Target, an anti-sigma factor antagonist from an unclassified Streptomyces: MSRSTVDGVDVVSPRGEIDHDTGRLFRAALEATDGWGGGRMVVDLSEVTFMDSTGVNVLVTAHHAALAGGGRLRLAVPRGPVLRVLELVGLDGVIAICPTVEEALAD

Starting minibinder: SEKRERNRRVVARKVKALQKLLKGGSDAEDYEELLKEMEEYFDEDAGKDMDDETKRIIYLIIDILKEMIESLRKQ

The two are predicted to dock like this:
């Protein structure tokens, strides 16, 4: 799990599995907002190998928090199994999914 | 089969209902209403011809709804 700020945008980069056992760590990482980028956040999913309903709920909650603060959350580079979960539940119609981190950072 | 295709269309509409709720402005009661619809639809599965992917979507939606409701009610 890593976090950085790029051009005023918070970038959170989880790794491995996001499930019931790891969900609290993932949620805490997204809720830590002291890197104020105007409420703009990118979650880089390129190193995430598995995601279940817990991961989806964390992303949705972070999305709602960003909207409430006048910001936004975007997802970058979900890989096969993770992209499939997002598509199956229609989250790709709720949160923007970008093919690169660079695109997700763009205004 | 016609039954499989009908079930896929029903589930697709439920995915769109979930999307609407997840876009924002929804409370626990909104999620509970959809959860009840999903559970009733799944409980009536006897006699339905569903493929594995359709069942997986239903399970994922039910789990998401239950977790969202639980999270909102912890407040």
């Amino acid at each position: 799990m890593s976090r950085s700020t790029v051009d005023g945008v918070d970038v959170v980069s989880p790794r491995g599995e996001i499930d019931h056992d790891t969900g609290r760590l993932f949620r805490a990482a997204l809720e830590a907002t002291d890197g104020w980028g105007g409420g703009r956040m990118v979650v880089d999913l390129s190193e995430v190998t598995f995601m279940d309903s817990t991961g989806v709920n964390v992303l949705v909650t972070a999305h709602h928090a960003a909207l409430a603060g006048g910001g936004r959350l975007r997802l970058a580079v979900p890989r096969g199994p993770v992209l499939r979960v997002l598509e199956l539940v229609g989250l790709d119609g709720v949160i923007a999914i970008c093919p690169t981190v660079e695109e997700a950072l763009a205004d | 089969s016609e039954k499989r295709e009908r079930n896929r269309r029903v589930v697709a509409r439920k995915v769109k209902a979930l999307q609407k709720l997840l876009k924002g402005g929804s409370d626990a009661e909104d999620y509970e209403e959809l959860l009840k619809e999903m559970e009733e639809y799944f409980d009536e599965d006897a006699g339905k011809d569903m493929d594995d992917e359709t069942k997986r979507i239903i399970y994922l939606i039910i789990d998401i709804l239950k977790e969202m409701i639980e999270s909102l009610r912890k407040q």

All structures here were predicted, and every effect on binding was computed from those models rather than measured.

## Design 1

With L18D, L22F and K23R applied to the binder, predicted binding was greatly reduced. All three sit on helix 1, where L18 had grazed target V89, L22 had rested against target V60 and V94, and K23 had lain along V94. The variant could not be docked reliably, so its contacts are unknown. A carboxylate beside a valine and a bulky ring in place of leucine are both plausible liabilities.

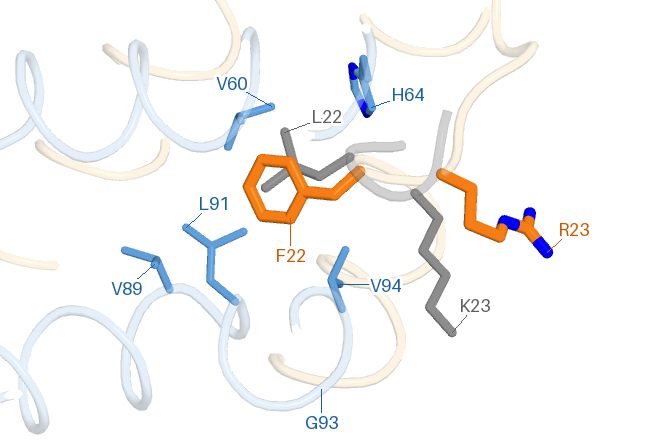
L22F and K23R near target V60, H64 and V94, with old side chains in gray, new ones in orange and target residues in blue. Dashes in these pictures mark polar contacts in a single prediction; a bond that most other predictions lack is treated as absent in the text.

## Design 2

When G24T was applied, computed binding stayed flat. G24, in the loop after helix 1, had only brushed target H64, and threonine made no consistent contact. With little to lose and nothing gained, the starting sequence remained the working design.

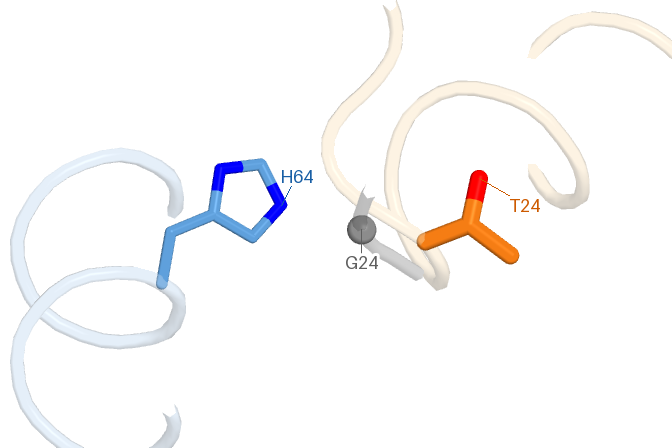
G24T beside target H64.

## Design 3

The predicted outcome of L22N, I57K and I64W was a large loss of binding. Each replaced an aliphatic side chain at the interface: L22 against target V60 and V94, and, on helix 3, I57 against target L88 and I64 against target S53, V56 and V89. No trustworthy complex emerged. An amide, a charge and a large indole could each disrupt this mostly nonpolar fit, but their effects cannot be separated.

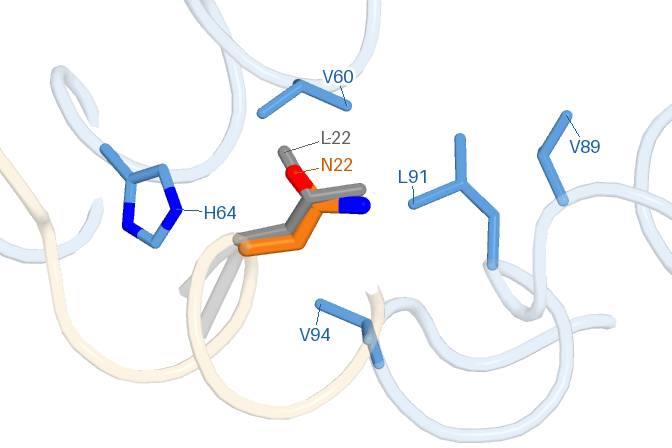
L22N with target V60, H64, V89, L91 and V94.

## Design 4

Comparing I57A with the working design, the predicted advantage went to the variant. Alanine still touched target L88, as isoleucine had, while binder V15 lost its packing against target V89. The contacts do not explain the gain. Perhaps the smaller side chain let helix 3 settle more comfortably over L88, or alanine's strong helical preference helped. I57A was carried into the working design.

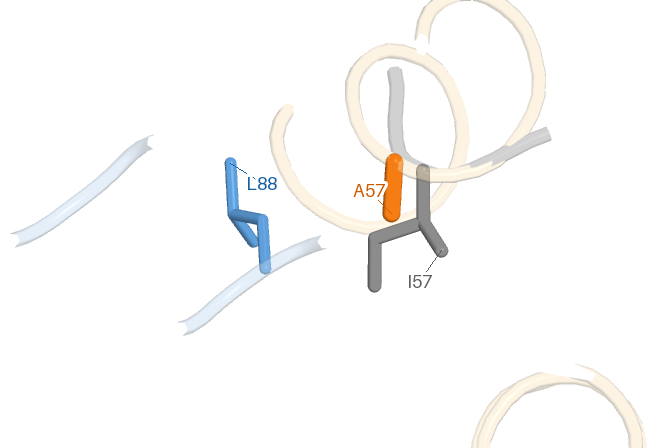
I57A next to target L88.

## Design 5

For L22G, K23L and D63N, the computed verdict was much worse binding. The model gave no dependable placement of the binder. D63, on helix 3, had hardly reached target S53, whereas L22 and K23 had both covered target V94. Glycine removes the leucine's packing surface and tends to weaken a helix, making it the likeliest cause, though it was not tested alone.

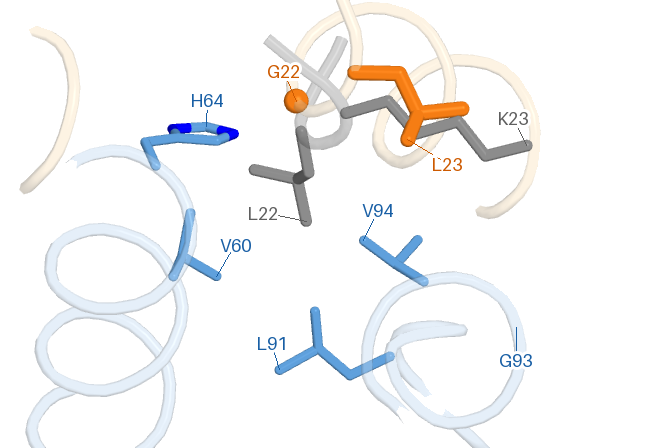
L22G and K23L near target V60, H64 and V94.

## Design 6

With L18E, I61V and M68A applied, binding was predicted to be greatly reduced. E18 pressed against target V89, while the shorter V61 on helix 3 drew away from it. A68 no longer reached target V60 as methionine had. Binder Q19 also lost its hydrogen bond to the backbone of target G90 and its packing on G90 and V94. New contacts, including a backbone hydrogen bond from binder L21 to target H64, did not compensate. Thinning the nonpolar surface while bringing a charge against it probably suited this patch poorly.

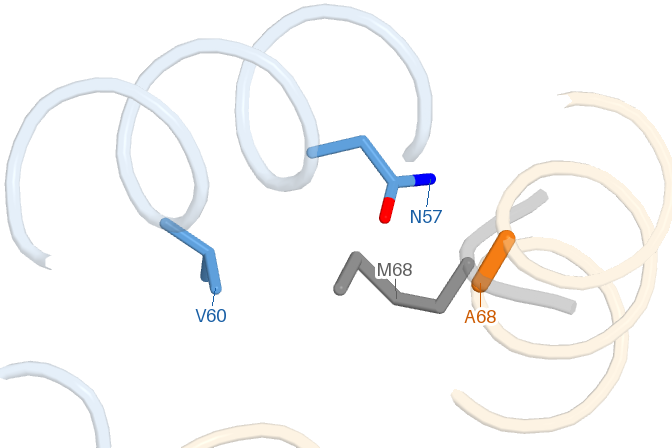
M68A with target N57 and V60.

## Design 7

When L18M, Q19M and E53D were applied, computed binding fell steeply. M18 touched target V89 as lightly as leucine had, and D53, on helix 3, preserved the salt bridge to target R84. M19 lay against target L91 and V94 but could not make glutamine's hydrogen bond to the G90 backbone. Binder L22 and K23 both came off V94, suggesting that the end of helix 1 had shifted, although no single substitution can be blamed.

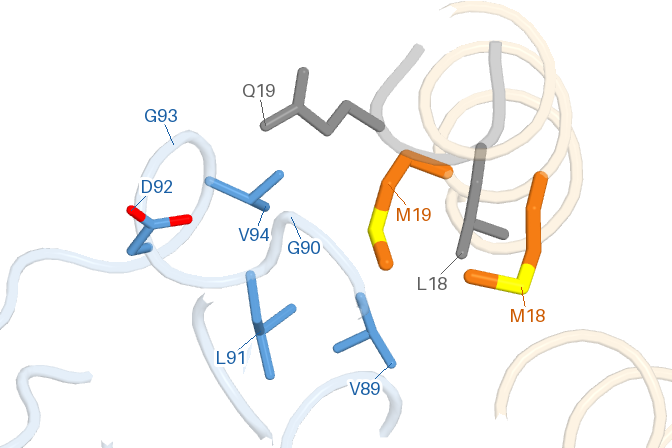
Q19M and L18M alongside target V89, G90, L91 and V94.

## Design 8

The predicted outcome of Q19T was no real change in binding. Threonine kept the packing against target G90 and V94 but gave up the backbone hydrogen bond. Elsewhere, binder V15 regained target V89 and binder E67 slipped off target N57. The hydrogen bond thus looked dispensable, and its loss alone is unlikely to explain the previous two results. Q19 was retained.

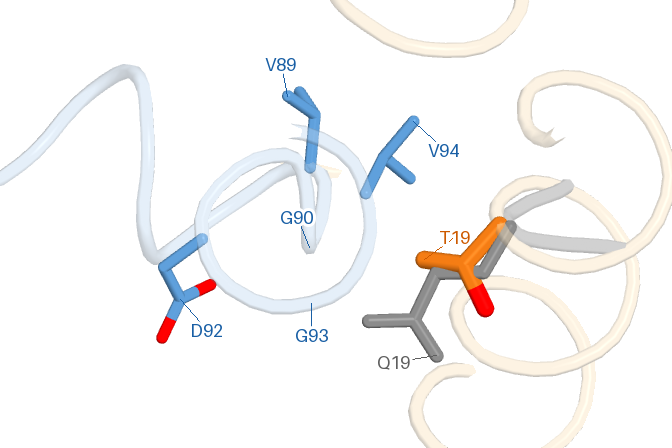
Q19T near target G90 and V94.

## Design 9

Set against the working design, K23R was a predicted tie. Arginine lay on target V94 as lysine had and added a hydrogen bond to the backbone of target G93, while binder E67 lost its packing on target N57. Either residue offers a long aliphatic stem to the valine. K23R was not adopted, but its neutrality pointed to L18D or L22F as the trouble in design 1.

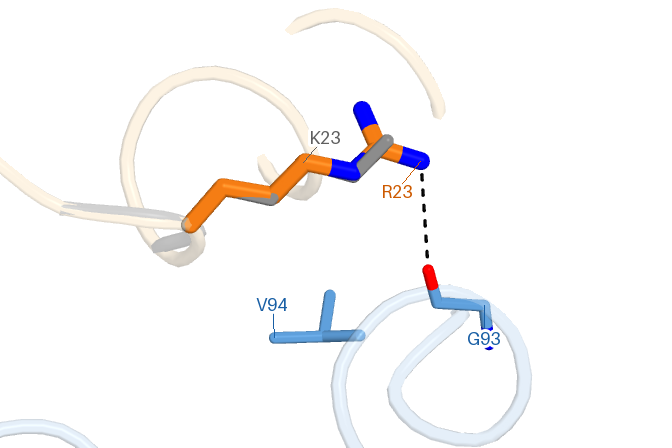
K23R with target G93 and V94.

## Design 10

For E67I, the computed verdict was steady binding. On helix 3, E67 had hydrogen-bonded to target S53 and packed against S53 and N57. Isoleucine kept the packing without the bond. At an exposed site, a hydrogen bond competes with water and may contribute little overall. The working design kept glutamate.

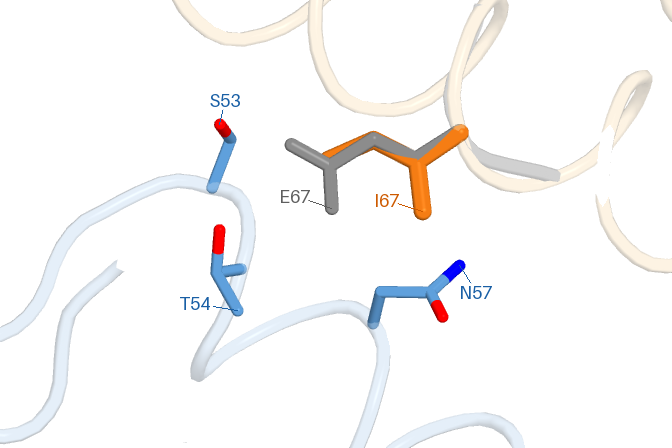
E67I facing target S53, T54 and N57.

## Design 11

With G25P, I64L and S71Q applied, predicted binding was enhanced. Neither G25 in the loop nor S71 on helix 3 had held a stable contact. Now P25 packed against target H64, and the backbones of binder K23 and G24 hydrogen-bonded to target H63 and H64, respectively. Q71 reached across to hydrogen-bond with target R27, N57 and T61. L64 lay on target V56 and N57, giving up isoleucine's packing on S53 and V89, and binder M68 eased away from target V60.

Proline may have steadied the loop, and glutamine's longer reach and its ability to both donate and accept hydrogen bonds suit that polar cluster. The credit belongs to the set, and all three substitutions entered the working design.

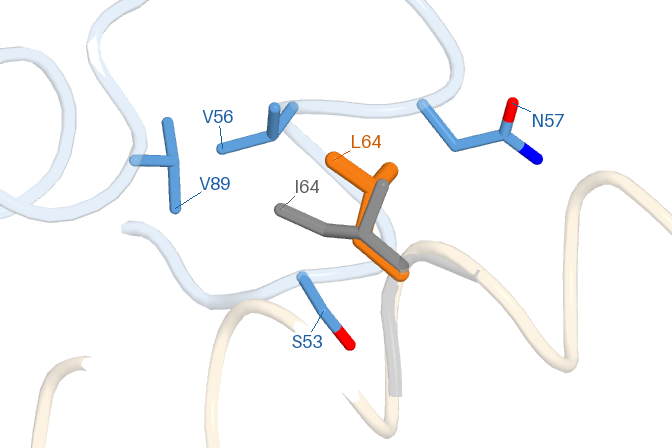
I64L among target S53, V56, N57 and V89.

## Design 12

When L22M, G24T and E53S were applied, computed binding stayed level. M22 preserved leucine's packing on target V60 and V94 and its backbone hydrogen bond to target H64, and also reached target L91. T24 lost glycine's backbone bond to H64. Binder S53 made a hydrogen bond to target R84 in place of the salt bridge, and binder R56 now sat close to that like charge. Flexible, nonpolar methionine seemed a fair substitute for leucine, but none of these was kept.

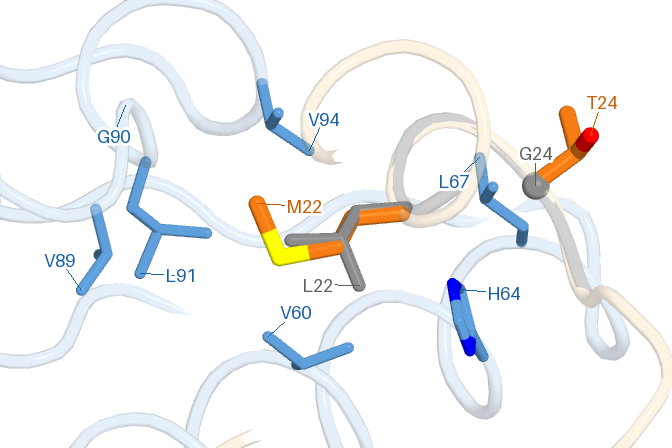
L22M and G24T near target V60, H64, L67, L91 and V94.

## Design 13

The predicted outcome of E67L was essentially unchanged binding. Leucine gave up the hydrogen bonds to target S53 and T54 and packed against target S53 and N57, while the backbone of binder L60 picked up a bond to S53. As with isoleucine, packing appeared able to replace polar contacts here. E67 stayed.

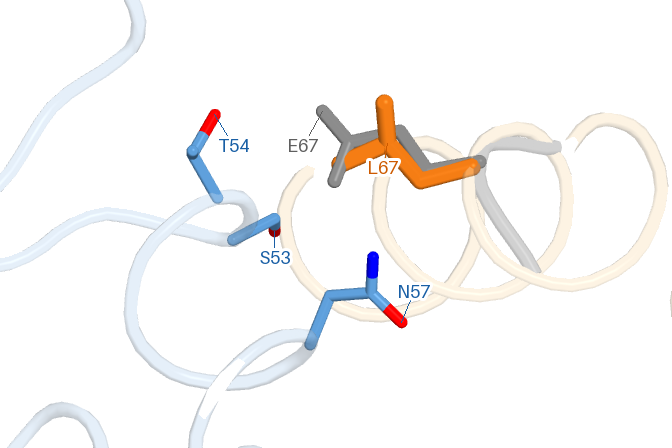
E67L facing target S53, T54 and N57.

## Design 14

Between E53D and the working design, the prediction was a draw. Aspartate is a methylene shorter but still formed the salt bridge with target R84, whose flexible side chain presumably accommodates either acid. E53D was not adopted, and the result shifted suspicion in design 7 toward the methionines.

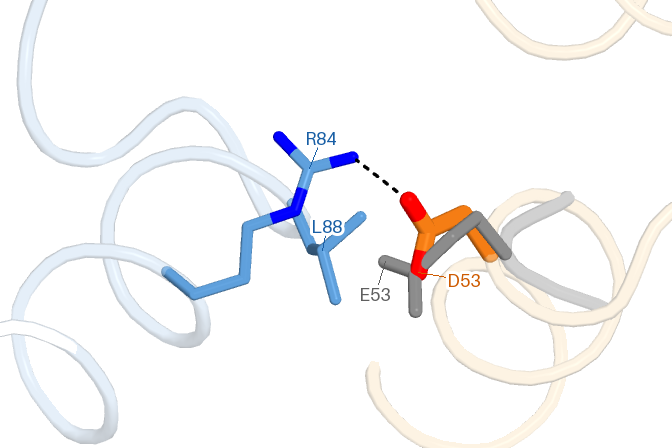
E53D beside target R84 and L88.

## Design 15

For K23I, I61S and D63G, the computed verdict was binding that held steady. I23 kept the backbone hydrogen bond to target H63 but left target V94. S61 only skimmed target V89, which binder L60 also released, and G63 remained marginal to target S53. New packing by binder V15 on V89, Q19 on target G93 and E67 on target T54 may have offset these losses. The working design was unchanged, and the tolerance of serine suggested that I61V was not the main problem in design 6.

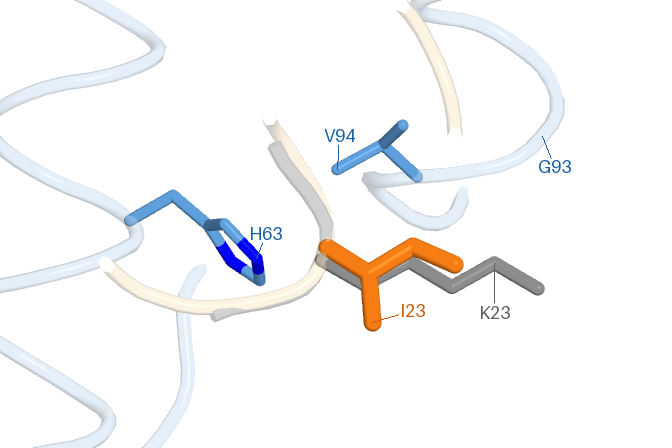
K23I with target H63, G93 and V94.

## Design 16

With V15T, E53I and M68F applied, predicted binding was sharply reduced. T15, on helix 1, packed against target V89 and F68 against target N57 and V60, both more closely than their predecessors. However, I53 made no lasting contact, so the salt bridge to target R84 vanished, with binder R56 near that positive charge. The loop region also loosened: binder K23 lost its bond to target H63, and P25 left target H64. Design 12 had tolerated losing the salt bridge, albeit with a hydrogen bond in its place, so the disturbed loop may have mattered as well.

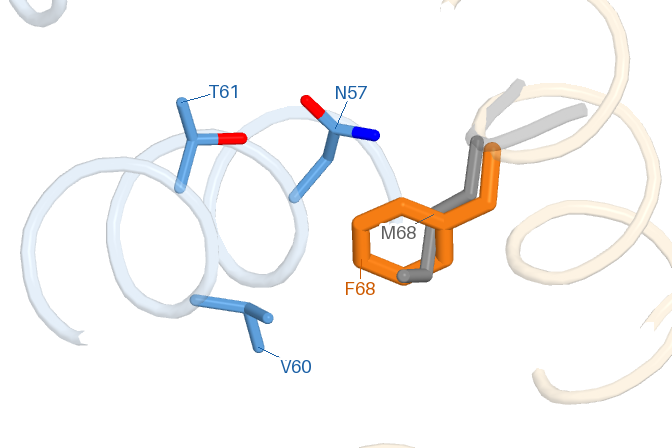
M68F near target N57, V60 and T61.

## Design 17

When Y59D was applied, computed binding stayed much the same. Although position 59 lies on helix 3, neither residue engaged the target consistently, which probably explains why so drastic a chemical change passed unnoticed. Tyrosine was retained.

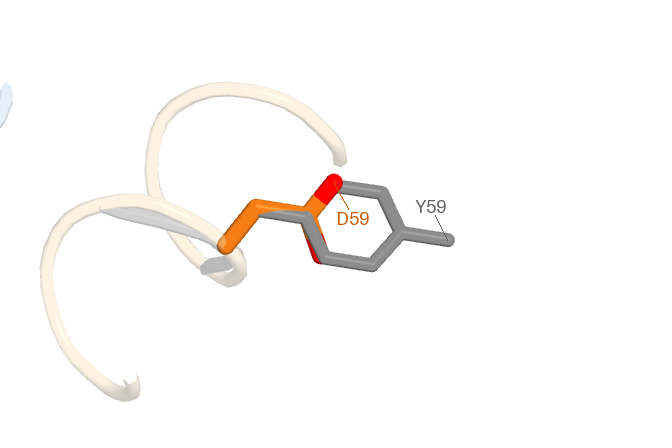
Y59D, with no target residue close enough to be drawn.

## Design 18

The predicted outcome of V15L, E53D and L64Y was a severe loss of binding. No reliable bound structure was obtained. E53D had been harmless alone, which implicates the enlarged side chains. V15 had sat at the edge of target L88, V89 and G90, and L64 directly against target V56 and N57. Tyrosine may be too large for that site, like tryptophan in design 3, though neither was tested alone.

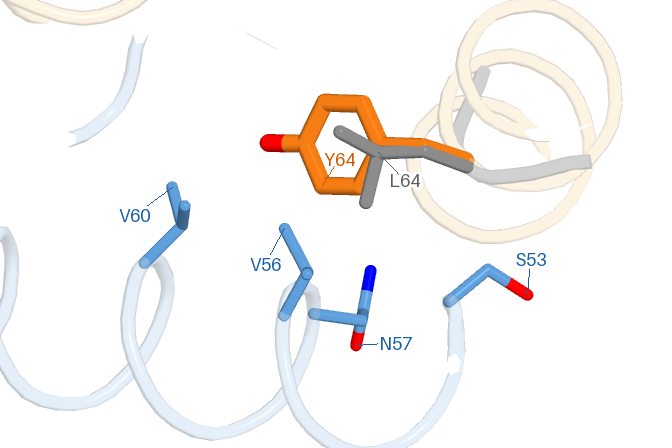
L64Y among target S53, V56, N57 and V60.

## What the target wants

The best design overall was design 11, carrying G25P, I57A, I64L and S71Q. Its interface was modelled with confidence, and it was predicted to bind better than the starting sequence.

Final sequence: SEKRERNRRVVARKVKALQKLLKGPSDAEDYEELLKEMEEYFDEDAGKDMDDETKRAIYLIIDLLKEMIEQLRKQ

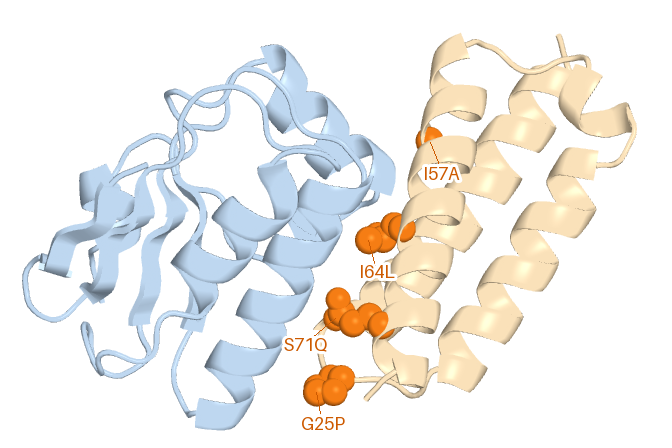
The final complex, with the target in pale blue, the binder in pale orange and side chains that differ from the start as orange spheres.

The predictions favor an aliphatic core presented by helices 1 and 3. Binder position 22 suits leucine or methionine against target V60 and V94, and position 64 suits leucine or isoleucine against target V56. Binder L18, L60 and I61 cover target V89, although position 61 tolerated serine in one combination. Beside target L88, alanine at binder position 57 was preferred to isoleucine, the only gain traced to a single substitution.

Around that core, the models favor a loop with P25 against target H64, backbone hydrogen bonds to target H63 and H64, and binder Q71 reaching target R27, N57 and T61. Binder position 53 accepts either acid, or possibly serine, opposite target R84. Other positions are permissive: glutamine or threonine at 19, lysine or arginine at 23, and glutamate, isoleucine or leucine at 67.

The predictions argue against aromatic residues at binder positions 22 and 64, glycine or asparagine at 22, and acids at 18, and they suggest caution in changing V15 or M68. These warnings all come from combined substitutions, so they mark likely hazards rather than isolated effects.